# Reshaping a nanobody interface with CheD

The starting design was a 125-residue nanobody modelled against a bacterial protein, the probable chemoreceptor glutamine deamidase CheD. All structures and binding effects here were computed, not measured.

Target sequence: MKVYLHPGQFRVSSEPAAVTTILGSCVAVCLWDPLLKVGGINHYLLPHWAGGVAASFRYGNVAVQCLIESLLSLGCVKERLVAKLFGGACVIEAFKEGENHLGMKNVGVARRLLEEAGIGIIGEDVGGRYGRKLIFQTDDGVVWVKSL

Starting nanobody: EVQLLESGGGEVQPGGSLRLSCAASGFTVSNALMSWYRQAPGKQREWVSTILGESEAQYAESVKGRFTISRDNAKNTLYLQMSSLRAEDTAVYYCAKPRPVTGTVDVDLETFLYWGQGTLVTVKP

A model of the two together, with the target as the first chain:
Amino acid sequence: MKVYLHPGQFRVSSEPAAVTTILGSCVAVCLWDPLLKVGGINHYLLPHWAGGVAASFRYGNVAVQCLIESLLSLGCVKERLVAKLFGGACVIEAFKEGENHLGMKNVGVARRLLEEAGIGIIGEDVGGRYGRKLIFQTDDGVVWVKSL
Amino acid sequence: EVQLLESGGGEVQPGGSLRLSCAASGFTVSNALMSWYRQAPGKQREWVSTILGESEAQYAESVKGRFTISRDNAKNTLYLQMSSLRAEDTAVYYCAKPRPVTGTVDVDLETFLYWGQGTLVTVKP
């Protein structure tokens, strides 16, 4: 089936899907269990929920942790999960490309939480100045990426 | 099945301390996102603290510096250490954990939490 993923959403299902999302400074984390052929993907906008507002999947610390936990509930095994990361661009202000912009802060949160969970990152296309359109195939773990 | 059982509430004088416990079963507490909420009489339930990952902790402004969230992975238990307690901290305290959900998810975290039964904390005037 085909699914479009909006910012602040994540998708986890045993049902195979081609999931499309468009990224600027936002990050998508794609997780996949190669034995079960089950995957999930998020799309978060901001790196840290630090209180003061309701927690949601717009925040990377919440979104990455909940994505992992939802895959485990489908029978995925944390030690088998592999990750691919995408996004984190600085699309409007090229002179701010590099460290510490919002896009790379979003990437950093994913790297930290995946490392803490023991989940290996096997591919990434992050940073830079241009947005990305990606399609994640949840059954075989393949991600197609186009620069915008 | 997920179960959350709070304990450790009671009556305390202003400035006192309590440690709340939340015994968890049906999932592993390690790295899990878990939260404490509270509800004072006649008020809406409010967020107090969240832990996730190895040790990332977040606190409501009203409790920063006075409350500490932690967990003991060997006991599969979440804690809230409360100190410098005030009358405004009087409430039923709830342990909470997000339900694992499937499909496309886009709602606030609070709409799909497992909750415990709560434990009452009373700070005497």

Numbering runs sequentially along each chain, without an antibody scheme. The binder's CDR3 paired its backbone with a target strand at F10 and V12 and a target loop at A55, while its K97 formed a salt bridge with target E69. CDR1 lay against the helix carrying that glutamate. CDR2 reached from the target's W49 loop to its helical residues R112, L113 and E116.

## Trial 1: L52→F + D106→L

Binder L52 rested against target N61 and L113, and binder D106 hydrogen-bonded to target Q9. The variant showed a predicted loss in affinity. F52 no longer reached target L113, L106 traded the hydrogen bond for contact with target G8, and binder E56 let go of target N61. Either substitution could have been responsible.

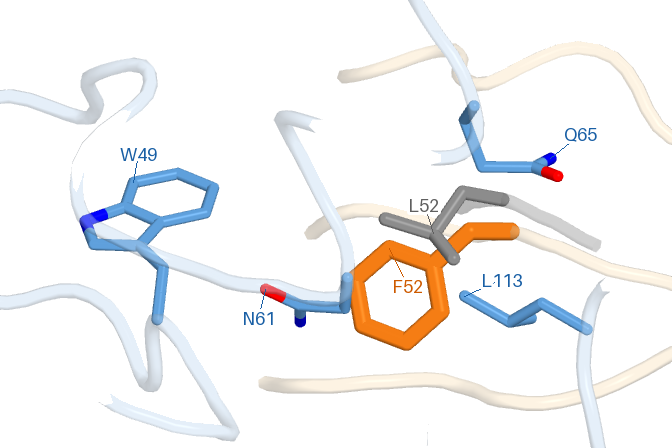
L52→F beside target W49, N61, Q65 and L113, with the old side chain gray, the new one orange and target residues blue. Throughout, dashed lines are the polar contacts of just the one model drawn; only those that persist from model to model count as bonds in the text.

## Trial 2: G53→S + F112→N

In CDR2, G53 only grazed target Q65, L113 and E116; in CDR3, F112 had no stable partner. One would expect this variant to bind more tightly than the start, and it became the incumbent. S53 hydrogen-bonded to target E116, and binder E54 no longer crowded that like charge. Since N112 made no lasting contact, the serine seemed the likelier cause, though it was not tested alone.

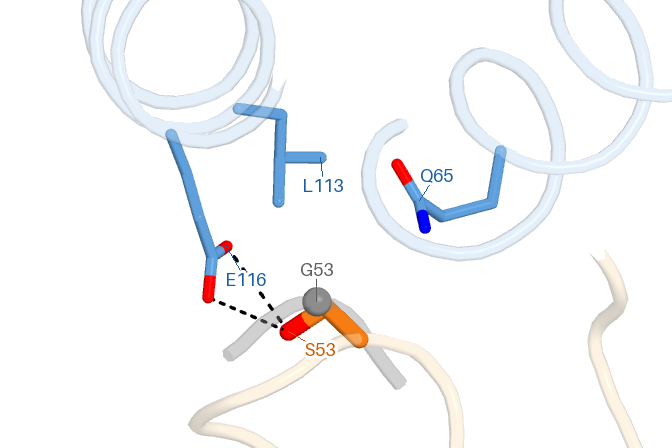
G53→S beside target Q65, L113 and E116.

## Trial 3: T102→R + D108→S

In the incumbent's CDR3, T102 touched target L74 and D108 formed a salt bridge with target R58. What the pair did, basically, was reduce predicted binding. R102 still met L74, but S108 only brushed the target loop, and binder V105 lost its packing against target F10. The missing salt bridge may have contributed.

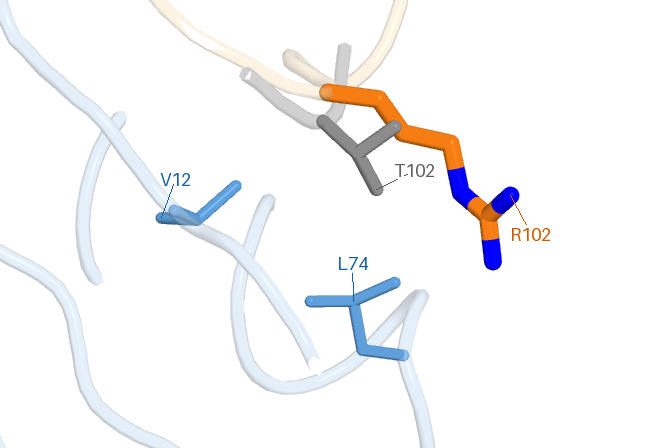
T102→R beside target V12 and L74.

## Trial 4: A32→H + D108→W

A32, in CDR1, scarcely reached target E69, while binder D108 paired with target R58. The short version: likely much worse binding. H32 settled against target E69 and W108 against target A54. These bulky additions apparently could not replace the charge pair, though either might also have done harm itself.

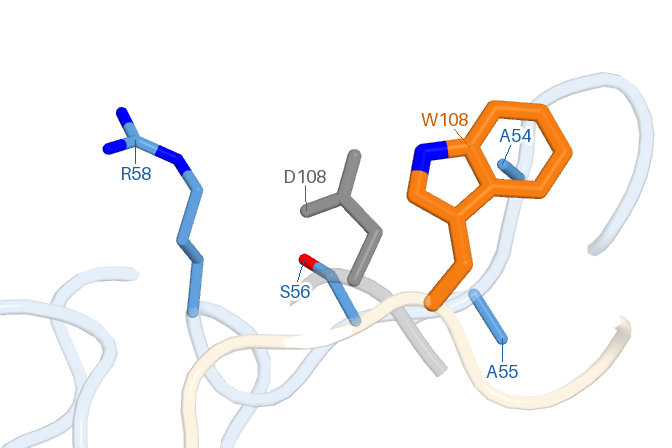
D108→W beside target A54, A55, S56 and R58.

## Trial 5: E54→T + V105→M

Binder E54 skimmed target E116. Binder V105 lay against target F10 and F57, bonding to the backbone of the former. With these substitutions, the modelled hold on the target loosened. M105 kept the valine's contacts and T54 stayed peripheral, so local contacts explained little. Elsewhere, binder L52 lost target W49, V62 and Q65, suggesting a shift in CDR2.

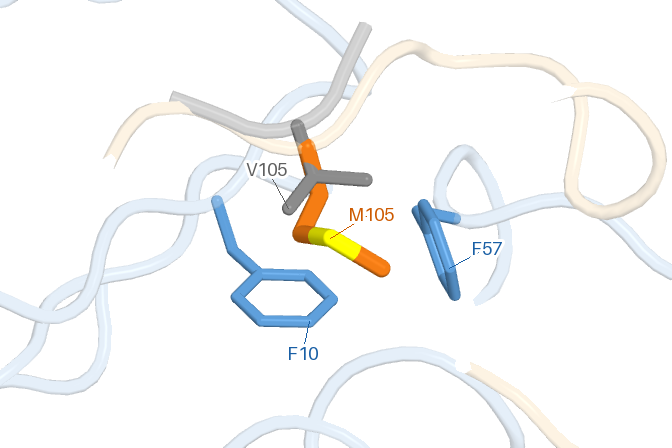
V105→M beside target F10 and F57.

## Trial 6: S53→Y + D108→Q + E110→F

Binder S53 bonded to target E116, D108 paired with target R58, and E110 touched target A54. Swapped into the incumbent, the trio severely impaired predicted binding. Y53 spread across target Q65, I68, L113 and A117, and F110 met target W49 and A55. However, the serine's hydrogen bond and the salt bridge were gone, and the added aromatic surface was probably a poor exchange.

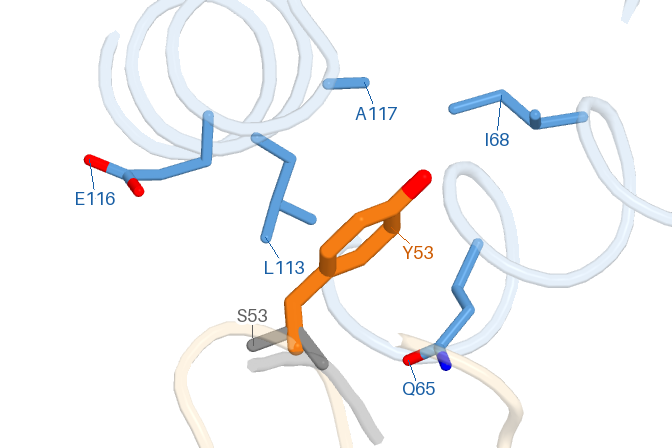
S53→Y beside target Q65, I68, L113, E116 and A117.

## Trial 7: Q58→L + K97→V

Binder Q58 hydrogen-bonded to target H48 and leaned on target W49 and A50; binder K97 paired with target E69. Assessed against CheD, this variant lost computed affinity. L58 preserved the packing but could not make the hydrogen bond, and V97 lost steady contact altogether. Removing those polar links was the likely cost, along with lost bonds from binder S53 and S55 to target E116.

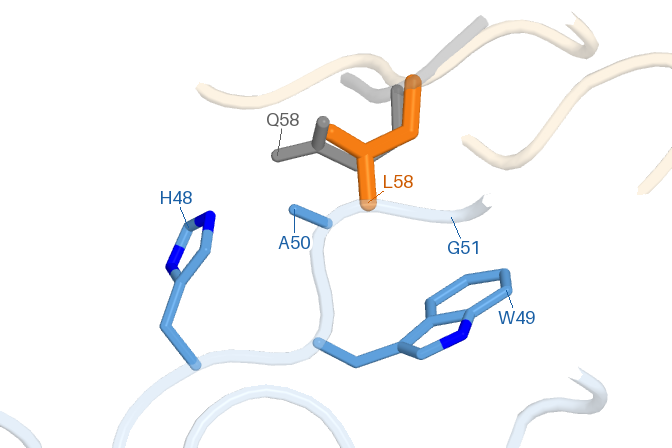
Q58→L beside target H48, W49, A50 and G51.

## Trial 8: N31→R + E54→K + D106→S

Binder N31 touched target L72 and hydrogen-bonded to target K78, E54 lay near target E116, and D106 rested on target Q9. One would expect this variant to bind far more weakly than the incumbent. R31 reached the backbone of target E116 but brought positive charge close to target K78, a plausible penalty. K54 found no stable partner, and S106 hardly met target Q9.

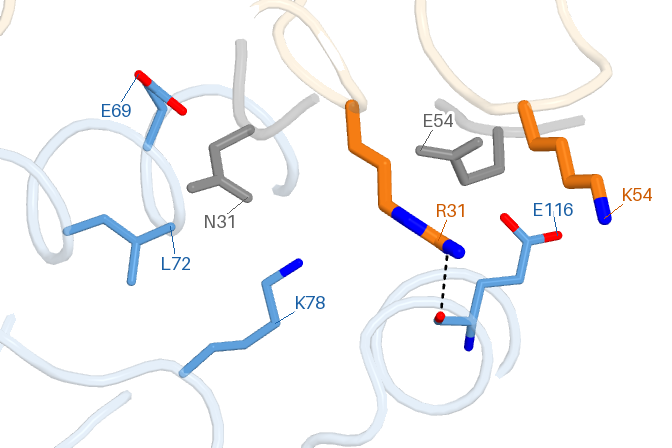
N31→R + E54→K beside target E69, L72, K78 and E116.

## Trial 9: L52→F + D108→N + L109→F

Binder L52 nestled among target W49, N61 and V62, and D108 paired with target R58. Binder L109 lay against target A55 and F57, with a backbone bond to A55. In essence, the combination reduced modelled binding. F52 lost target V62, N108 lost the salt bridge, and F109 reached V62 but gave up the backbone bond. Any of these losses could have mattered.

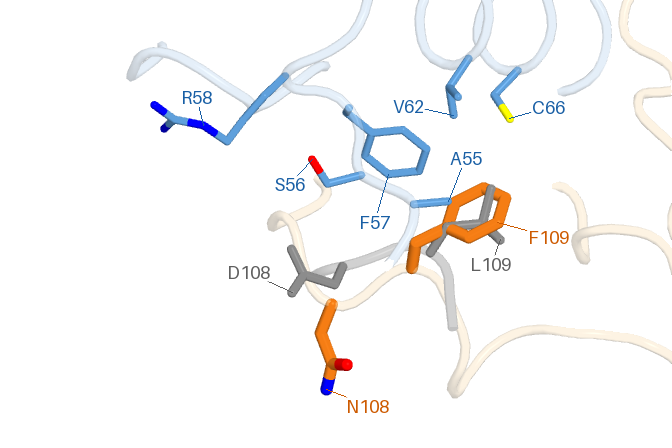
L109→F + D108→N beside target A55, S56, F57, R58, V62 and C66.

## Trial 10: S53→Y + V107→F + L109→F

Binder S53 and L109 hydrogen-bonded to target E116 and A55 respectively, while V107 just brushed target F57. In brief, the prediction was much worse binding. Y53 bonded to the backbone of target E116 and F107 made only glancing contacts. F109 again lacked the backbone bond, and binder N31 lost target L72 and K78. The large rings may have unseated the loops.

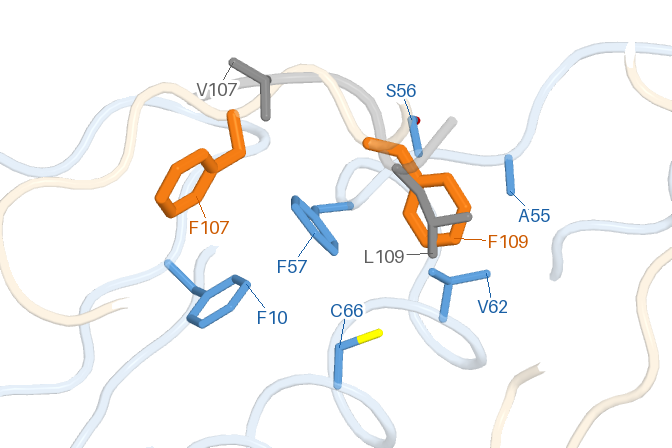
L109→F + V107→F beside target F10, A55, S56, F57, V62 and C66.

## Trial 11: N31→D

Binder N31 sat against target L72 and hydrogen-bonded to target K78. With aspartate there, the predicted hold was essentially unchanged, and the incumbent stayed. D31 kept the L72 contact and formed a salt bridge with K78. Charge pairs often gain little over hydrogen bonds once the cost of shedding water is paid, which may have applied here.

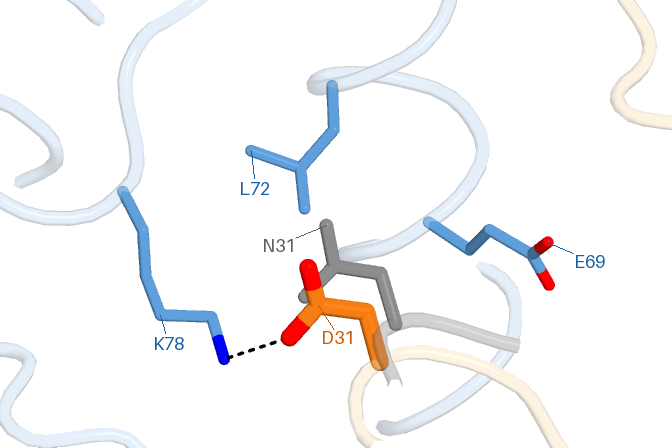
N31→D beside target E69, L72 and K78.

## Trial 12: L52→H

Binder L52 contacted target W49, N61 and V62, and its backbone bonded to target Q65. Placed in the incumbent, histidine sharply impaired computed binding. The complex could not be modelled reliably, so there were no new contacts to interpret. Together with the phenylalanine variants, this suggested that the site suited an aliphatic side chain better than a ring, particularly a polar one.

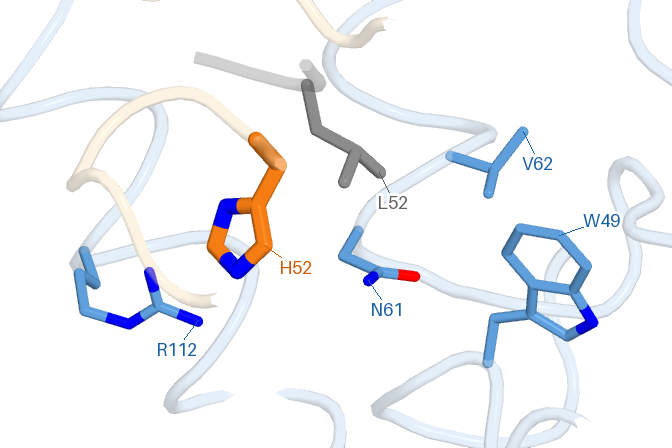
L52→H beside target W49, N61, V62 and R112.

## Trial 13: K97→R

Binder K97 supplied the salt bridge to target E69. The arginine variant came out with a loss in predicted affinity. R97 retained the bridge and binder V107 gained contacts, but links to target L72, H48 and Q9 disappeared elsewhere. Charge alone was apparently insufficient; the broader guanidinium group may have altered how the binder sat.

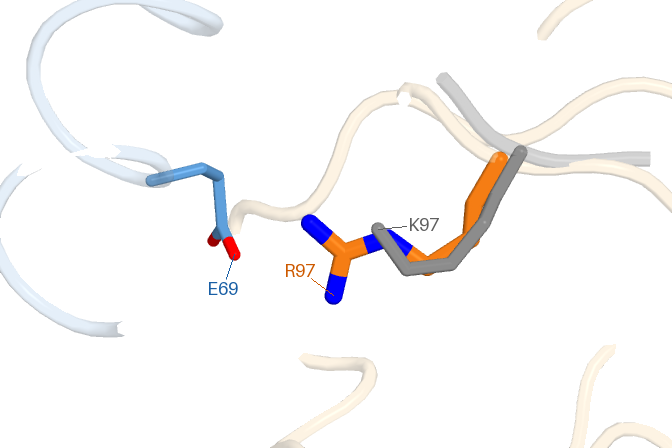
K97→R beside target E69.

## Trial 14: P98→F

P98, in CDR3, made only marginal contact with target C66 and E69. One would expect this variant to bind far more tightly, and it became the incumbent. F98 fitted against target F10, F57, C66 and E69, spanning strand, loop and helix. The ring probably filled a largely hydrophobic hollow that proline had left open, outweighing contacts lost by binder L52.

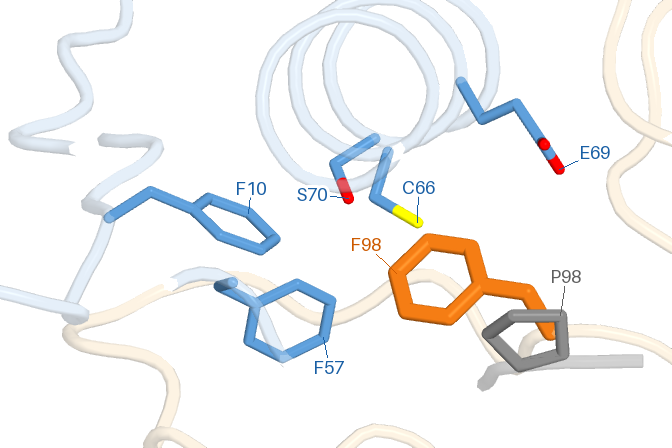
P98→F beside target F10, F57, C66, E69 and S70.

## Trial 15: N31→D + D106→E

Binder N31 now engaged target Q65, L72 and K78, whereas D106 only skirted target Q9 and F57. What the pair did was leave predicted binding about where it was, and neither substitution was kept. D31 again formed a salt bridge with target K78, and E106 remained at the fringe. Both seemed too conservative to matter much.

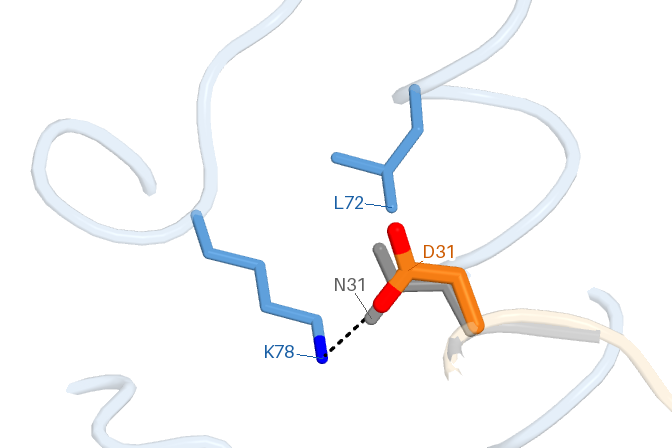
N31→D beside target L72 and K78.

## Trial 16: A32→S + E54→N + V107→G

Binder A32 lightly touched target Q65 and E69, and E54 lay against target E116. Binder V107 contacted target G8 and R58 and shared a backbone bond with target F57. The short version: likely better binding, so all three were carried forward. S32 hydrogen-bonded to target E69 and N54 to target E116. G107 largely withdrew, while binder N112 gained target F57. Neutral donors plausibly suited the two carboxylates, but no substitution was isolated.

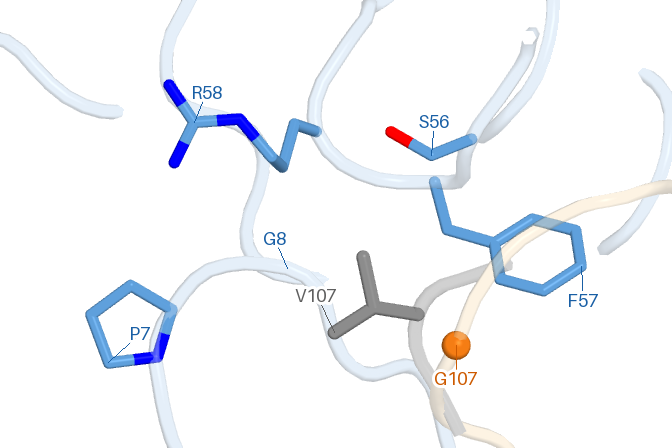
V107→G beside target P7, G8, S56, F57 and R58.

## Trial 17: G103→E + G107→F + L109→I

Binder G103 and L109 made backbone bonds to target V12 and A55 respectively, while G107 grazed target S56 and F57. With this set, the computed grip loosened. F107 gained backbone bonds to target G8 and F57, but E103 and I109 lost those of their predecessors. The original pairing was probably worth more than its replacement.

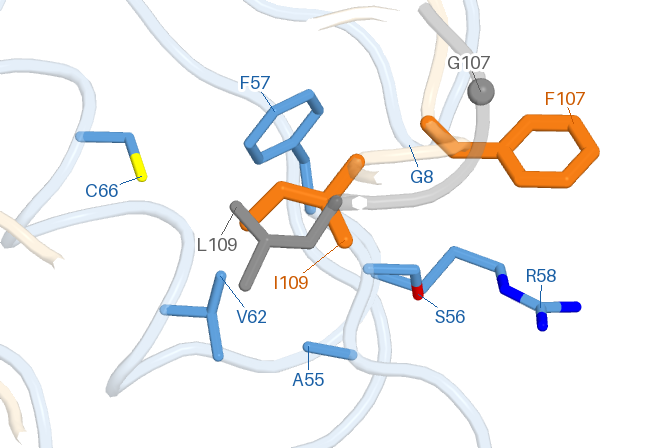
L109→I + G107→F beside target G8, A55, S56, F57, R58, V62 and C66.

## The final design and what CheD favors

The best design came from trial 16 and carried A32→S + G53→S + E54→N + P98→F + V107→G + F112→N. It was predicted to bind far better than the start, with a confidently modelled interface.

Final nanobody: EVQLLESGGGEVQPGGSLRLSCAASGFTVSNSLMSWYRQAPGKQREWVSTILSNSEAQYAESVKGRFTISRDNAKNTLYLQMSSLRAEDTAVYYCAKFRPVTGTVDGDLETNLYWGQGTLVTVKP

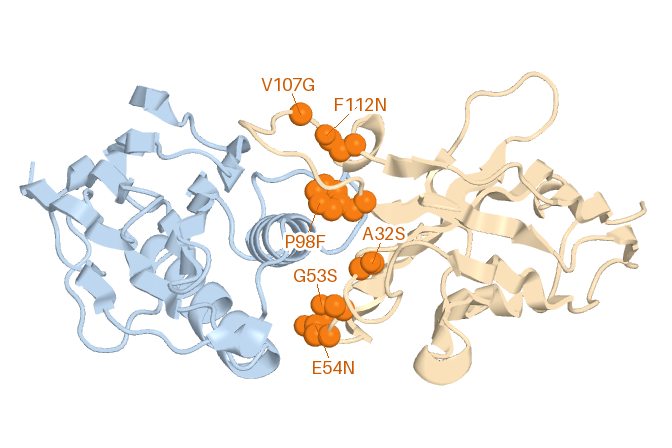
The final complex, with the target pale blue, the binder pale orange and side chains differing from the start as orange spheres.

The predictions most clearly favored phenylalanine at binder position 98, against target F10, F57 and C66. Single substitutions also supported leucine over histidine at 52 and lysine over arginine at 97, opposite target E69. Position 31 accepted asparagine or aspartate beside target K78.

Combined substitutions, which are weaker evidence, favored small neutral hydrogen-bond donors at binder positions 32, 53 and 54, facing target E69, Q65 and E116. They also favored keeping binder G103, V105 and L109, whose backbones fastened CDR3 to the target. Every variant replacing binder D108 fared worse, although its salt bridge was not among the final contacts. The predictions argued against rings at binder positions 52, 53 and 109, and against positive charge near target K78. Aromatic bulk paid off only at 98, where there appeared to be a hollow to fill.